Minibinder design against cellulose synthase

Target (cellulose synthase, possibly a single domain): MPLEIAVNEPDNHSKHIEHYAQRHCSTQWRLFLELVFDELFNSAGKEESSGFWRHIGSRMAIEMPMGECATLESLEKAINEALNLLDWGYVSIIAEHQKMRICHSACPIPGDSQEGIDIGLLAMSALLEGLYKGWLSQQGGDMEVPITCISCNAEQRECTFLYGR

Starting binder: SLSKEEIKARLRRILGPEDQGALYFVIIADEVAEQASKGNRKFYKNLFDFLERLAVEMLKAQGASPEEIEEFKELMQALWDVSN

A model of the two together, with the target as the first chain:
Amino acid sequence: MPLEIAVNEPDNHSKHIEHYAQRHCSTQWRLFLELVFDELFNSAGKEESSGFWRHIGSRMAIEMPMGECATLESLEKAINEALNLLDWGYVSIIAEHQKMRICHSACPIPGDSQEGIDIGLLAMSALLEGLYKGWLSQQGGDMEVPITCISCNAEQRECTFLYGR
Amino acid sequence: SLSKEEIKARLRRILGPEDQGALYFVIIADEVAEQASKGNRKFYKNLFDFLERLAVEMLKAQGASPEEIEEFKELMQALWDVSN
């Protein structure tokens, strides 16, 4: 049954109601990921755990394929629609000379301690590298061009990814 | 014996076929089993068992019957065996 949307204002009120409904699904996902992040990191260490999460991200892109996006604006919109369903924040995509910058805000980084936050940040940034790589490859992106997390701010829940040399 | 795709579909049905979390769980579990076939098998087996324990606790909290929980465990074993 579709969510009931109370429309008192144009887009803002409807977004709030949909956001609430998506939170319950996303909250279960957040708790699940936190437990798995901790288990993998403590058992395999940084390098192997990051590789695993990058792989998971690429598989998620396959399971949530993106249709053709003719413009940067349509790509940004499509990515944000997928992230909204996951309650994984939102992105702003900025074209730069020969590069593309993906600024991810409200990034879901679980953990209450500094160690848990650091483990979660490593895992989520790797997963998002794989996810964005997979989605961009679907748009015809060159598989040899890397997606790299170039900065993460756990306190502001922001991570920036660079697609390009 | 069941194909990997049928095992995954049955796992999703038990966990909740409309639940995005069920899809993500199956993706992660399948990848753990596949990575175990490529090396570090003891580590990935421990992680796979951990994933099963988490899912069983979630199923219990949702009121799954003992029969559903047993079927889930059998399917998890089958998912592991298909890759290993």

The site was largely helical. Its hydrophobic surface included the target's Trp29, Phe32, Val36, Phe52, Ile56 and Met60, with polar residues such as His55, Arg59 and Glu63 alongside. The binder met it mainly with its second and third helices.

All structures and outcomes here were computed, and no binding was measured. Each round was compared with the parent, the best design up to that point.

Round 1. Phe25 to Glu was evaluated, and this binder was predicted to bind more weakly than the parent. Phe25, on the second helix, had rested against the target's Phe32. The variant could not be placed reliably, but trading an aromatic ring for a carboxylate probably put charge on a surface ill suited to it.

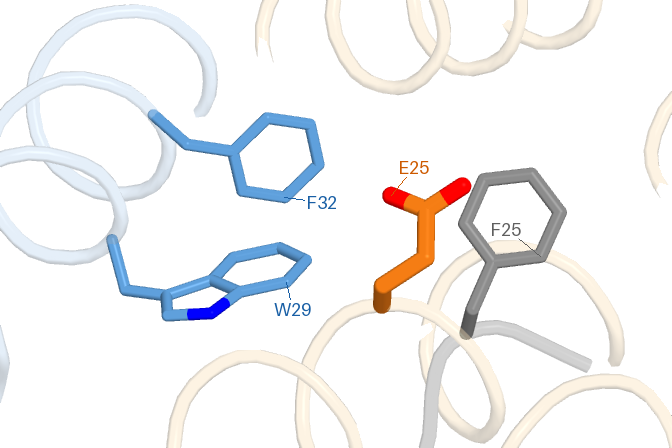
Phe25 to Glu near the target's Trp29 and Phe32, with the old side chain gray, the new one orange and target residues blue. These views use one predicted model apiece and draw its polar contacts as dashes; the description keeps to bonds found in a majority of the models.

Round 2. The substitution was Glu31 to Ile, and the design was predicted to underperform the parent. Glu31, also on the second helix, had lain against the target's Phe52, His55, Ile56 and Arg59, hydrogen bonding to His55 and forming a salt bridge with Arg59. Isoleucine can form neither bond, and its branched shape may have fitted poorly. The variant's position was too uncertain to tell.

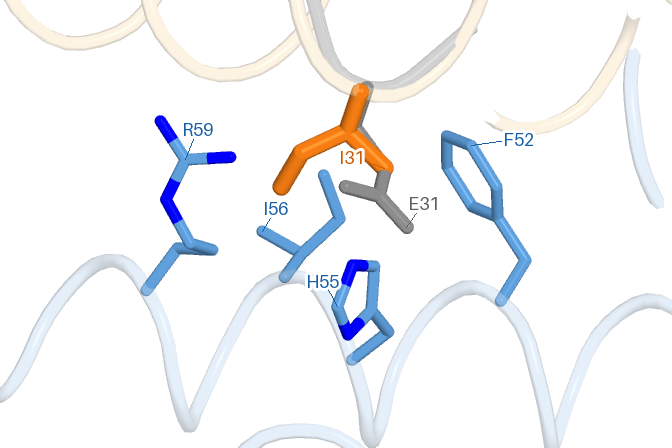
Glu31 to Ile with the target's Phe52, His55, Ile56 and Arg59.

Round 3. When Ile28 was changed to Phe, predicted binding was poorer. Ile28 had nestled against the target's Trp53 and Ile56 from the middle of the second helix. No dependable arrangement emerged for the variant. Both side chains are hydrophobic, so the larger, rigid ring may simply have lacked room.

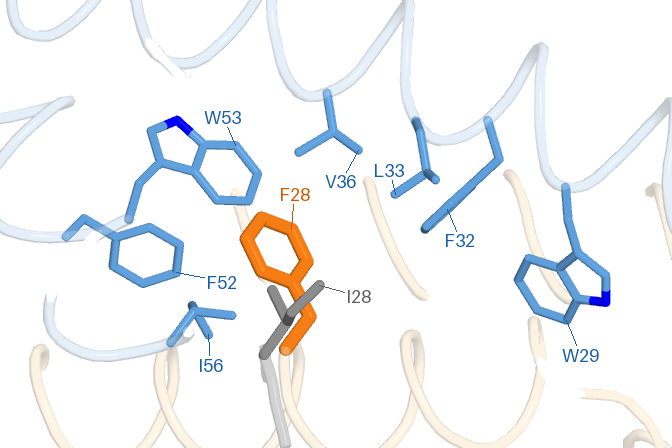
Ile28 to Phe among target residues including Phe32, Phe52, Trp53 and Ile56.

Round 4. With Gln20 to Glu and Glu31 to Gln in place, the binder was expected to bind worse. Gln20, at the start of the second helix, had made no consistent target contact. Glutamine at 31 kept the shape of glutamate but lacked the charge that paired with the target's Arg59. The complex was uncertain, and the two effects could not be separated.

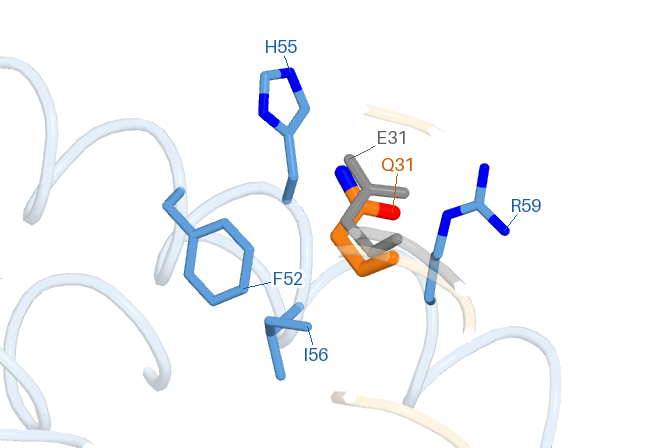
Glu31 to Gln with the target's Phe52, His55, Ile56 and Arg59.

Round 5. Tyr24 to Trp was evaluated, and this binder was predicted to bind about as strongly as the parent. On the second helix, Tyr24 had touched the target's Met60 and Leu86, whereas tryptophan reached Leu33, Trp88, Met124 and Leu127. The binder's Glu31 also stopped leaning on the target's Arg59. One set of hydrophobic contacts apparently replaced another of similar value, and Tyr24 was retained.

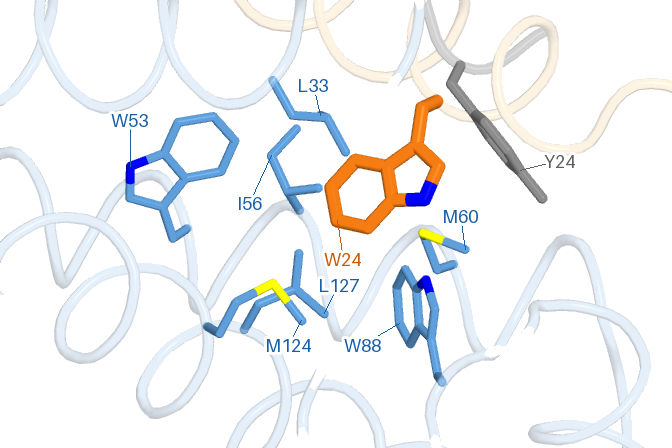
Tyr24 to Trp among target residues including Leu33, Met60, Trp88, Met124 and Leu127.

Round 6. The substitutions were Glu31 to His and Phe50 to Val, and the design was predicted to underperform the parent. Phe50, on the third helix, had covered the target's Leu35, Val36 and Glu39. Valine offers much less surface, while histidine at 31 brings a bulky ring and no negative charge. Either could have been responsible, since the variant had no trustworthy placement.

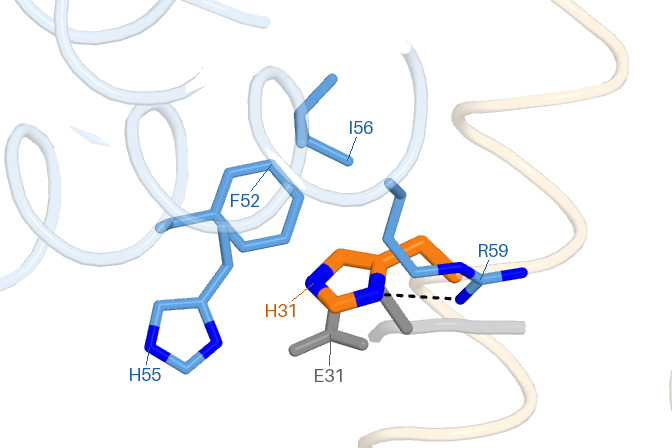
Glu31 to His with the target's Phe52, His55, Ile56 and Arg59.

Round 7. When Tyr24 was changed to Arg and Glu31 to Met, predicted binding was far poorer. Arginine put a charge where a ring had met the target's Met60 and Leu86, and methionine gave up the polar bonds to its His55 and Arg59. Both were plausible costs, but the binder's position was unresolved and neither was tried alone.

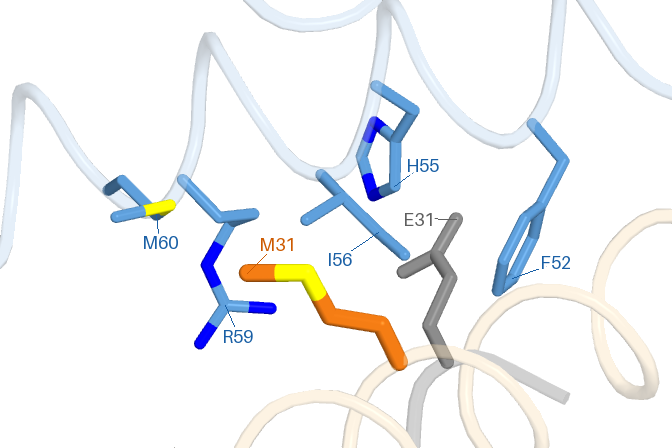
Glu31 to Met with the target's Phe52, His55, Ile56, Arg59 and Met60.

Round 8. With Ile27 to His in place, the binder was expected to bind far worse. Ile27, on the second helix, had sat against the target's Ile56 and Glu63. The variant's own contacts could not be established. A flat, polar imidazole was probably a poor replacement for an aliphatic side chain beside the target's Ile56.

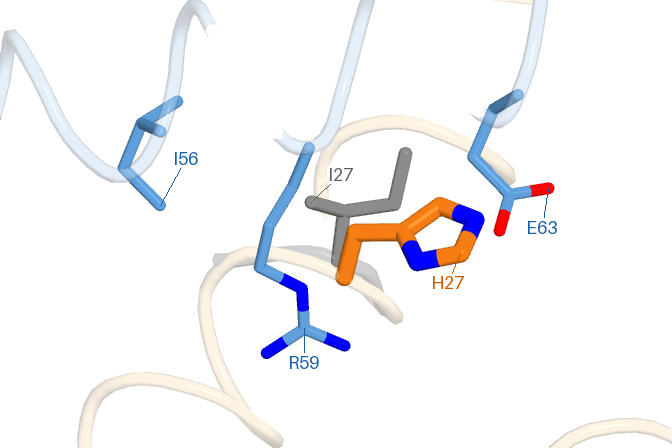
Ile27 to His, with the variant overlaid on the parent's pose, near the target's Ile56, Arg59 and Glu63.

Round 9. Leu47 to Ile was evaluated, and this binder was predicted to bind about as well as the parent. Leu47, on the third helix, had only grazed the target's Glu39 and Leu40, and isoleucine settled against Glu39. Rearranging a lightly engaged hydrophobic side chain seemed to matter little, and Leu47 stayed.

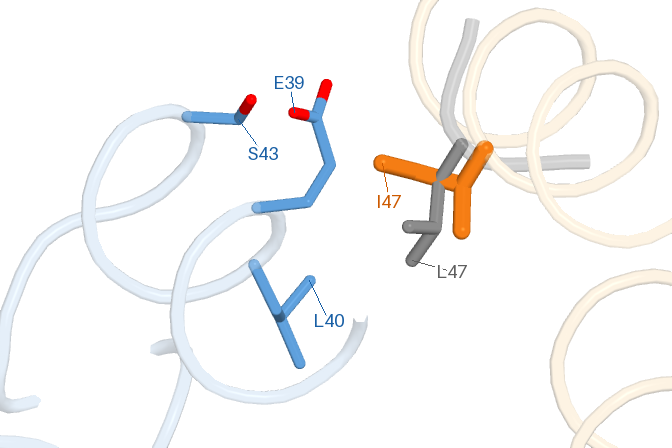
Leu47 to Ile with the target's Glu39, Leu40 and Ser43.

Round 10. The substitution was Val32 to Ala, and the design was predicted to outperform the parent by a wide margin. Both side chains touched the target's Phe52 from the second helix. The binder's Leu47 now reached Phe52 too, although its Lys4 came near the like-charged Arg59. The smaller residue may have let the binder close more snugly around the ring, and alanine also favors helix formation more than valine. This design became the parent.

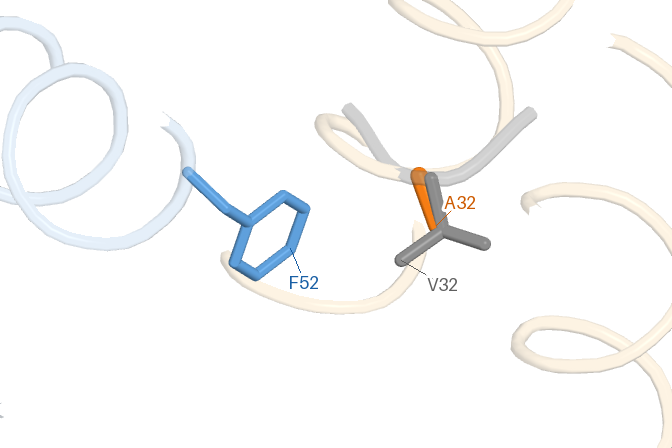
Val32 to Ala beside the target's Phe52.

Round 11. When Gly21 was changed to Ile and Gln35 to Met, predicted binding was far poorer. Both sat on the second helix and had only brushed the target. Ile21 now pressed against the target's Gln28 and Trp29, and Met35 against Phe52 and His55. Despite other gains, the binder's Asp19 lost a hydrogen bond to the target's Ser26, and its Asp30 lost packing against Arg59. The added bulk may have shifted the helix, though neither substitution was isolated.

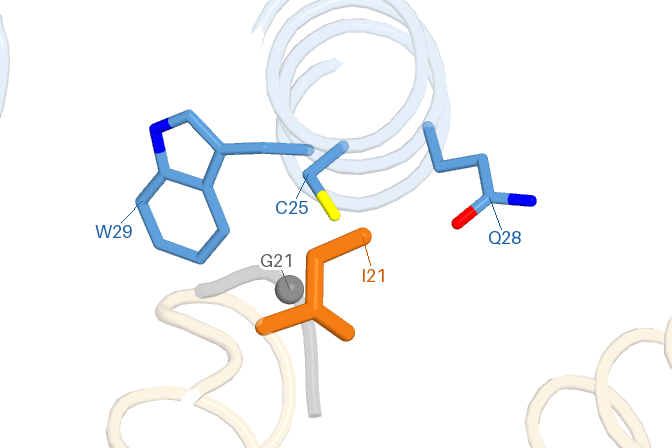
Gly21 to Ile with the target's Cys25, Gln28 and Trp29.

Round 12. With Gly21 to Arg in place, the binder was expected to bind far worse. Glycine had skimmed the target's Cys25 and Trp29, and arginine lay against Trp29. Some contacts formed elsewhere, but the binder's Asp19 again lost its bond to the target's Ser26, and its Ala32 left Phe52. Together with the previous round, this suggested that position 21 had little room for a large side chain, charged or not.

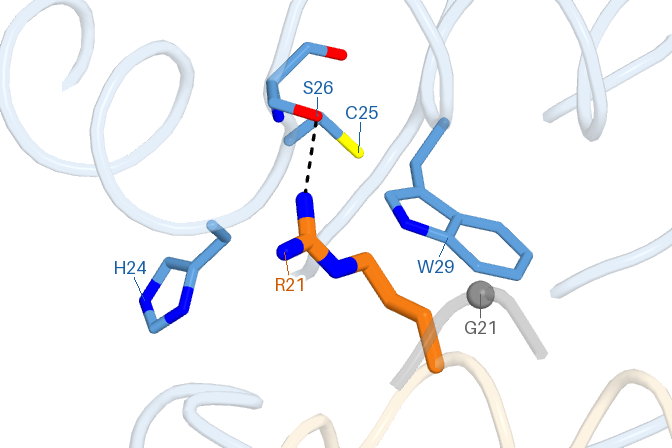
Gly21 to Arg with the target's His24, Cys25, Ser26 and Trp29.

Round 13. Glu31 to Ala and Ala55 to Met were evaluated together, and this binder was predicted to bind far more strongly than the parent. Ala31 still touched the target's Phe52 and Arg59, without the salt bridge. On the third helix, where Ala55 had made no lasting contact, Met55 reached the target's Trp29 and Phe32. The binder's Asp19 switched its hydrogen bond from the target's Ser26 to Trp29, and its Lys4 and Lys8 no longer sat close to Arg59.

Methionine may have filled an unused hydrophobic space, and alanine may have fitted where larger replacements for Glu31 had not, although those were tried in an earlier parent. Neither could be credited alone, and both were carried forward.

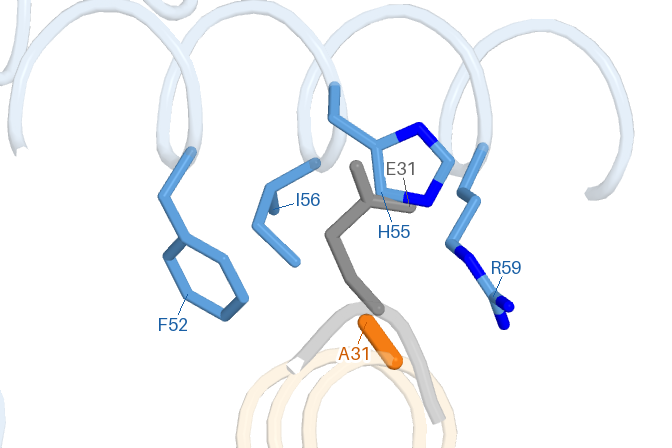
Glu31 to Ala with the target's Phe52, His55, Ile56 and Arg59.

Round 14. The substitution was Tyr44 to Trp, and the design was predicted to outperform the parent. Both rings met the target's Phe52 from the third helix, and the broader indole probably covered it better. The binder's Leu23 and Tyr24 gained contact with the target's Met64 and Trp29 respectively, while its Gln35 left His55 and its Leu47 left Phe52. This design became the parent.

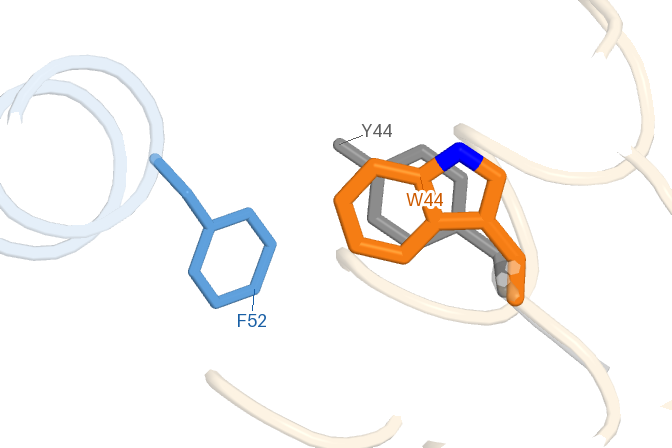
Tyr44 to Trp beside the target's Phe52.

Round 15. When Ile27 was changed to Lys and Phe43 to Leu, predicted binding was far poorer. Lys27 formed a salt bridge with the target's Glu63 but gave up isoleucine's packing against Ile56, Arg59 and Met60. On the third helix, Leu43 kept the target's Ser43 and Ala44 and exchanged Leu40 for Glu48. The binder's Leu23 and Tyr24 also lost hydrophobic contacts. As with histidine, a polar residue at 27 seemed costly, though Leu43 may have contributed.

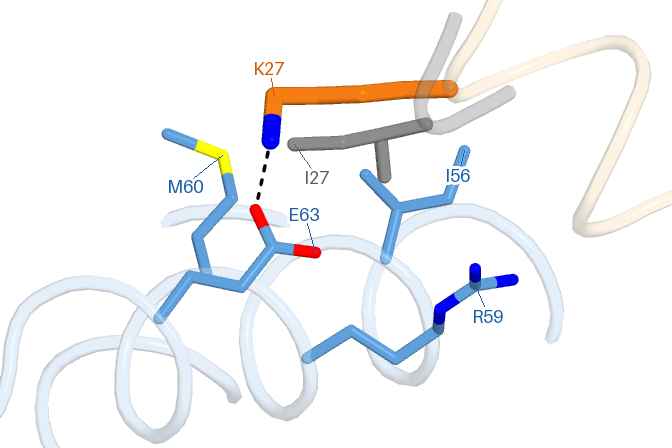
Ile27 to Lys with the target's Ile56, Arg59, Met60 and Glu63.

Round 16. With Lys8 to Leu and Glu34 to Asp in place, the binder was expected to bind worse. Lys8, on the first helix, had scarcely reached the target's Glu63, and leucine made no regular contact. Asp34, on the second helix, preserved the salt bridge to the target's Arg59. The contacts did not explain the decline.

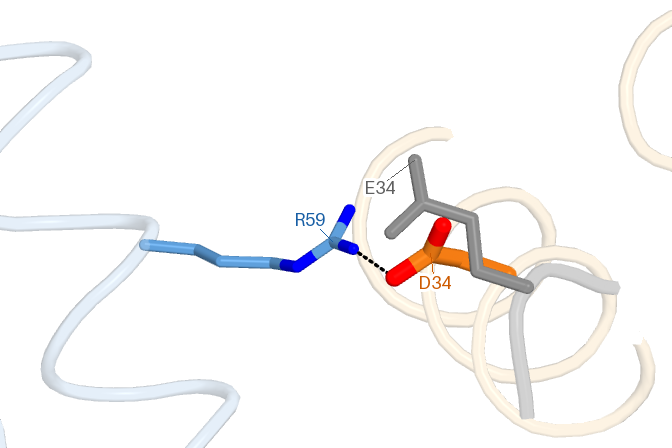
Glu34 to Asp beside the target's Arg59.

Round 17. Glu34 to His was evaluated, and this binder was predicted to bind far more weakly than the parent. The salt bridge to the target's Arg59 gave way to a glancing contact. Because this was the only substitution, it suggested that a negative charge at 34 was important in this parent.

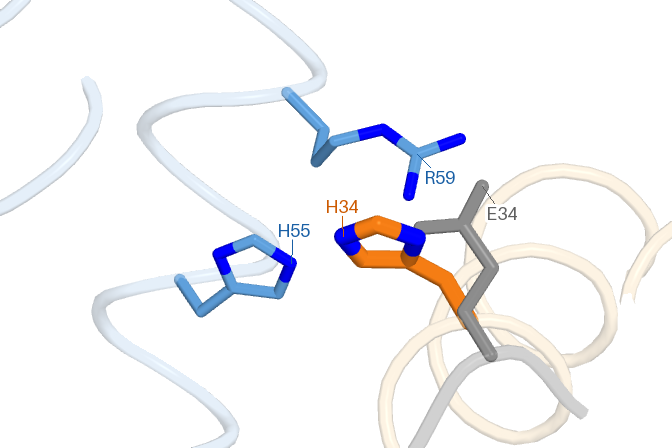
Glu34 to His with the target's His55 and Arg59.

Round 18. The substitutions were Tyr24 to Phe and Phe25 to Trp, and the design was predicted to underperform the parent. Phe24 kept the target's Leu33, Met60 and Trp88 but exchanged Trp29 and Leu86 for Ile56 and Leu127. Trp25 added the target's Leu33 and Val36 to its contacts with Trp29 and Phe32. Meanwhile the binder's Leu51 left Phe32, and its Glu5 approached the like-charged Glu63. The larger ring may have displaced Leu51, but the lost tyrosine hydroxyl could also have mattered.

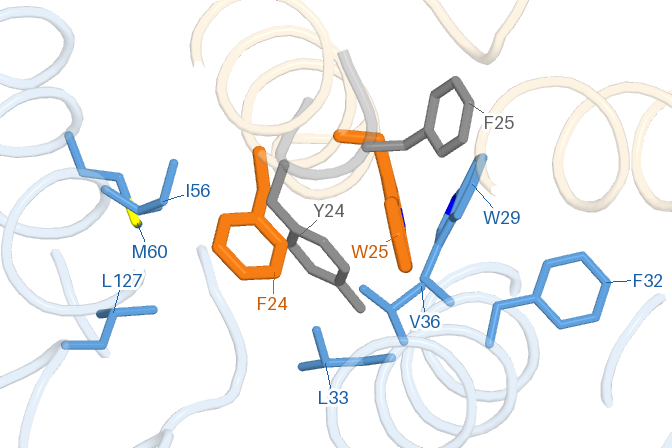
Tyr24 to Phe and Phe25 to Trp among target residues including Trp29, Phe32, Leu33, Val36 and Met60.

The best design overall came from round 14 and carried Glu31 to Ala, Val32 to Ala, Tyr44 to Trp and Ala55 to Met. It had a confidently modelled interface and was predicted to bind far better than the starting binder.

Final binder: SLSKEEIKARLRRILGPEDQGALYFVIIADAAAEQASKGNRKFWKNLFDFLERLMVEMLKAQGASPEEIEEFKELMQALWDVSN

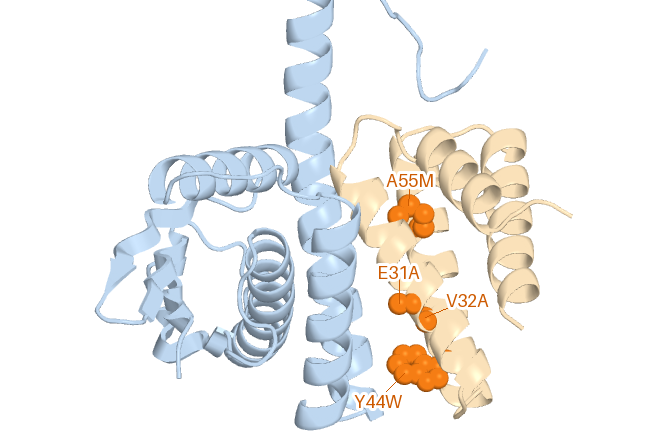
The final complex, with the target pale blue, the binder pale orange and the side chains that differ from the start as orange spheres.

The predictions favored a closely fitted hydrophobic face. On the binder's second helix, that meant aromatic rings at 24 and 25 (Tyr or Trp, then Phe) near the target's Leu33, Trp29 and Phe32, and isoleucines at 27 and 28 against its Ile56. Around the target's Phe52, they favored alanine at binder position 32, tryptophan at 44 and, jointly with Met55 reaching Trp29, alanine at 31.

The third helix also supplied Phe43, Phe50, Leu51, Leu54 and Met58 along the target surface from Trp29 to Ala44, though none was tested alone. The binder's Asp30 and Glu34 paired with the target's Arg59, with the clearest evidence for Glu34.

The predictions argued against large side chains at binder position 21, charge at 24 or 25, polar residues at 27, an aromatic ring at 28, bulky replacements at 31 and loss of the acid at 34. New contacts or salt bridges were not enough when they came at the expense of the existing fit.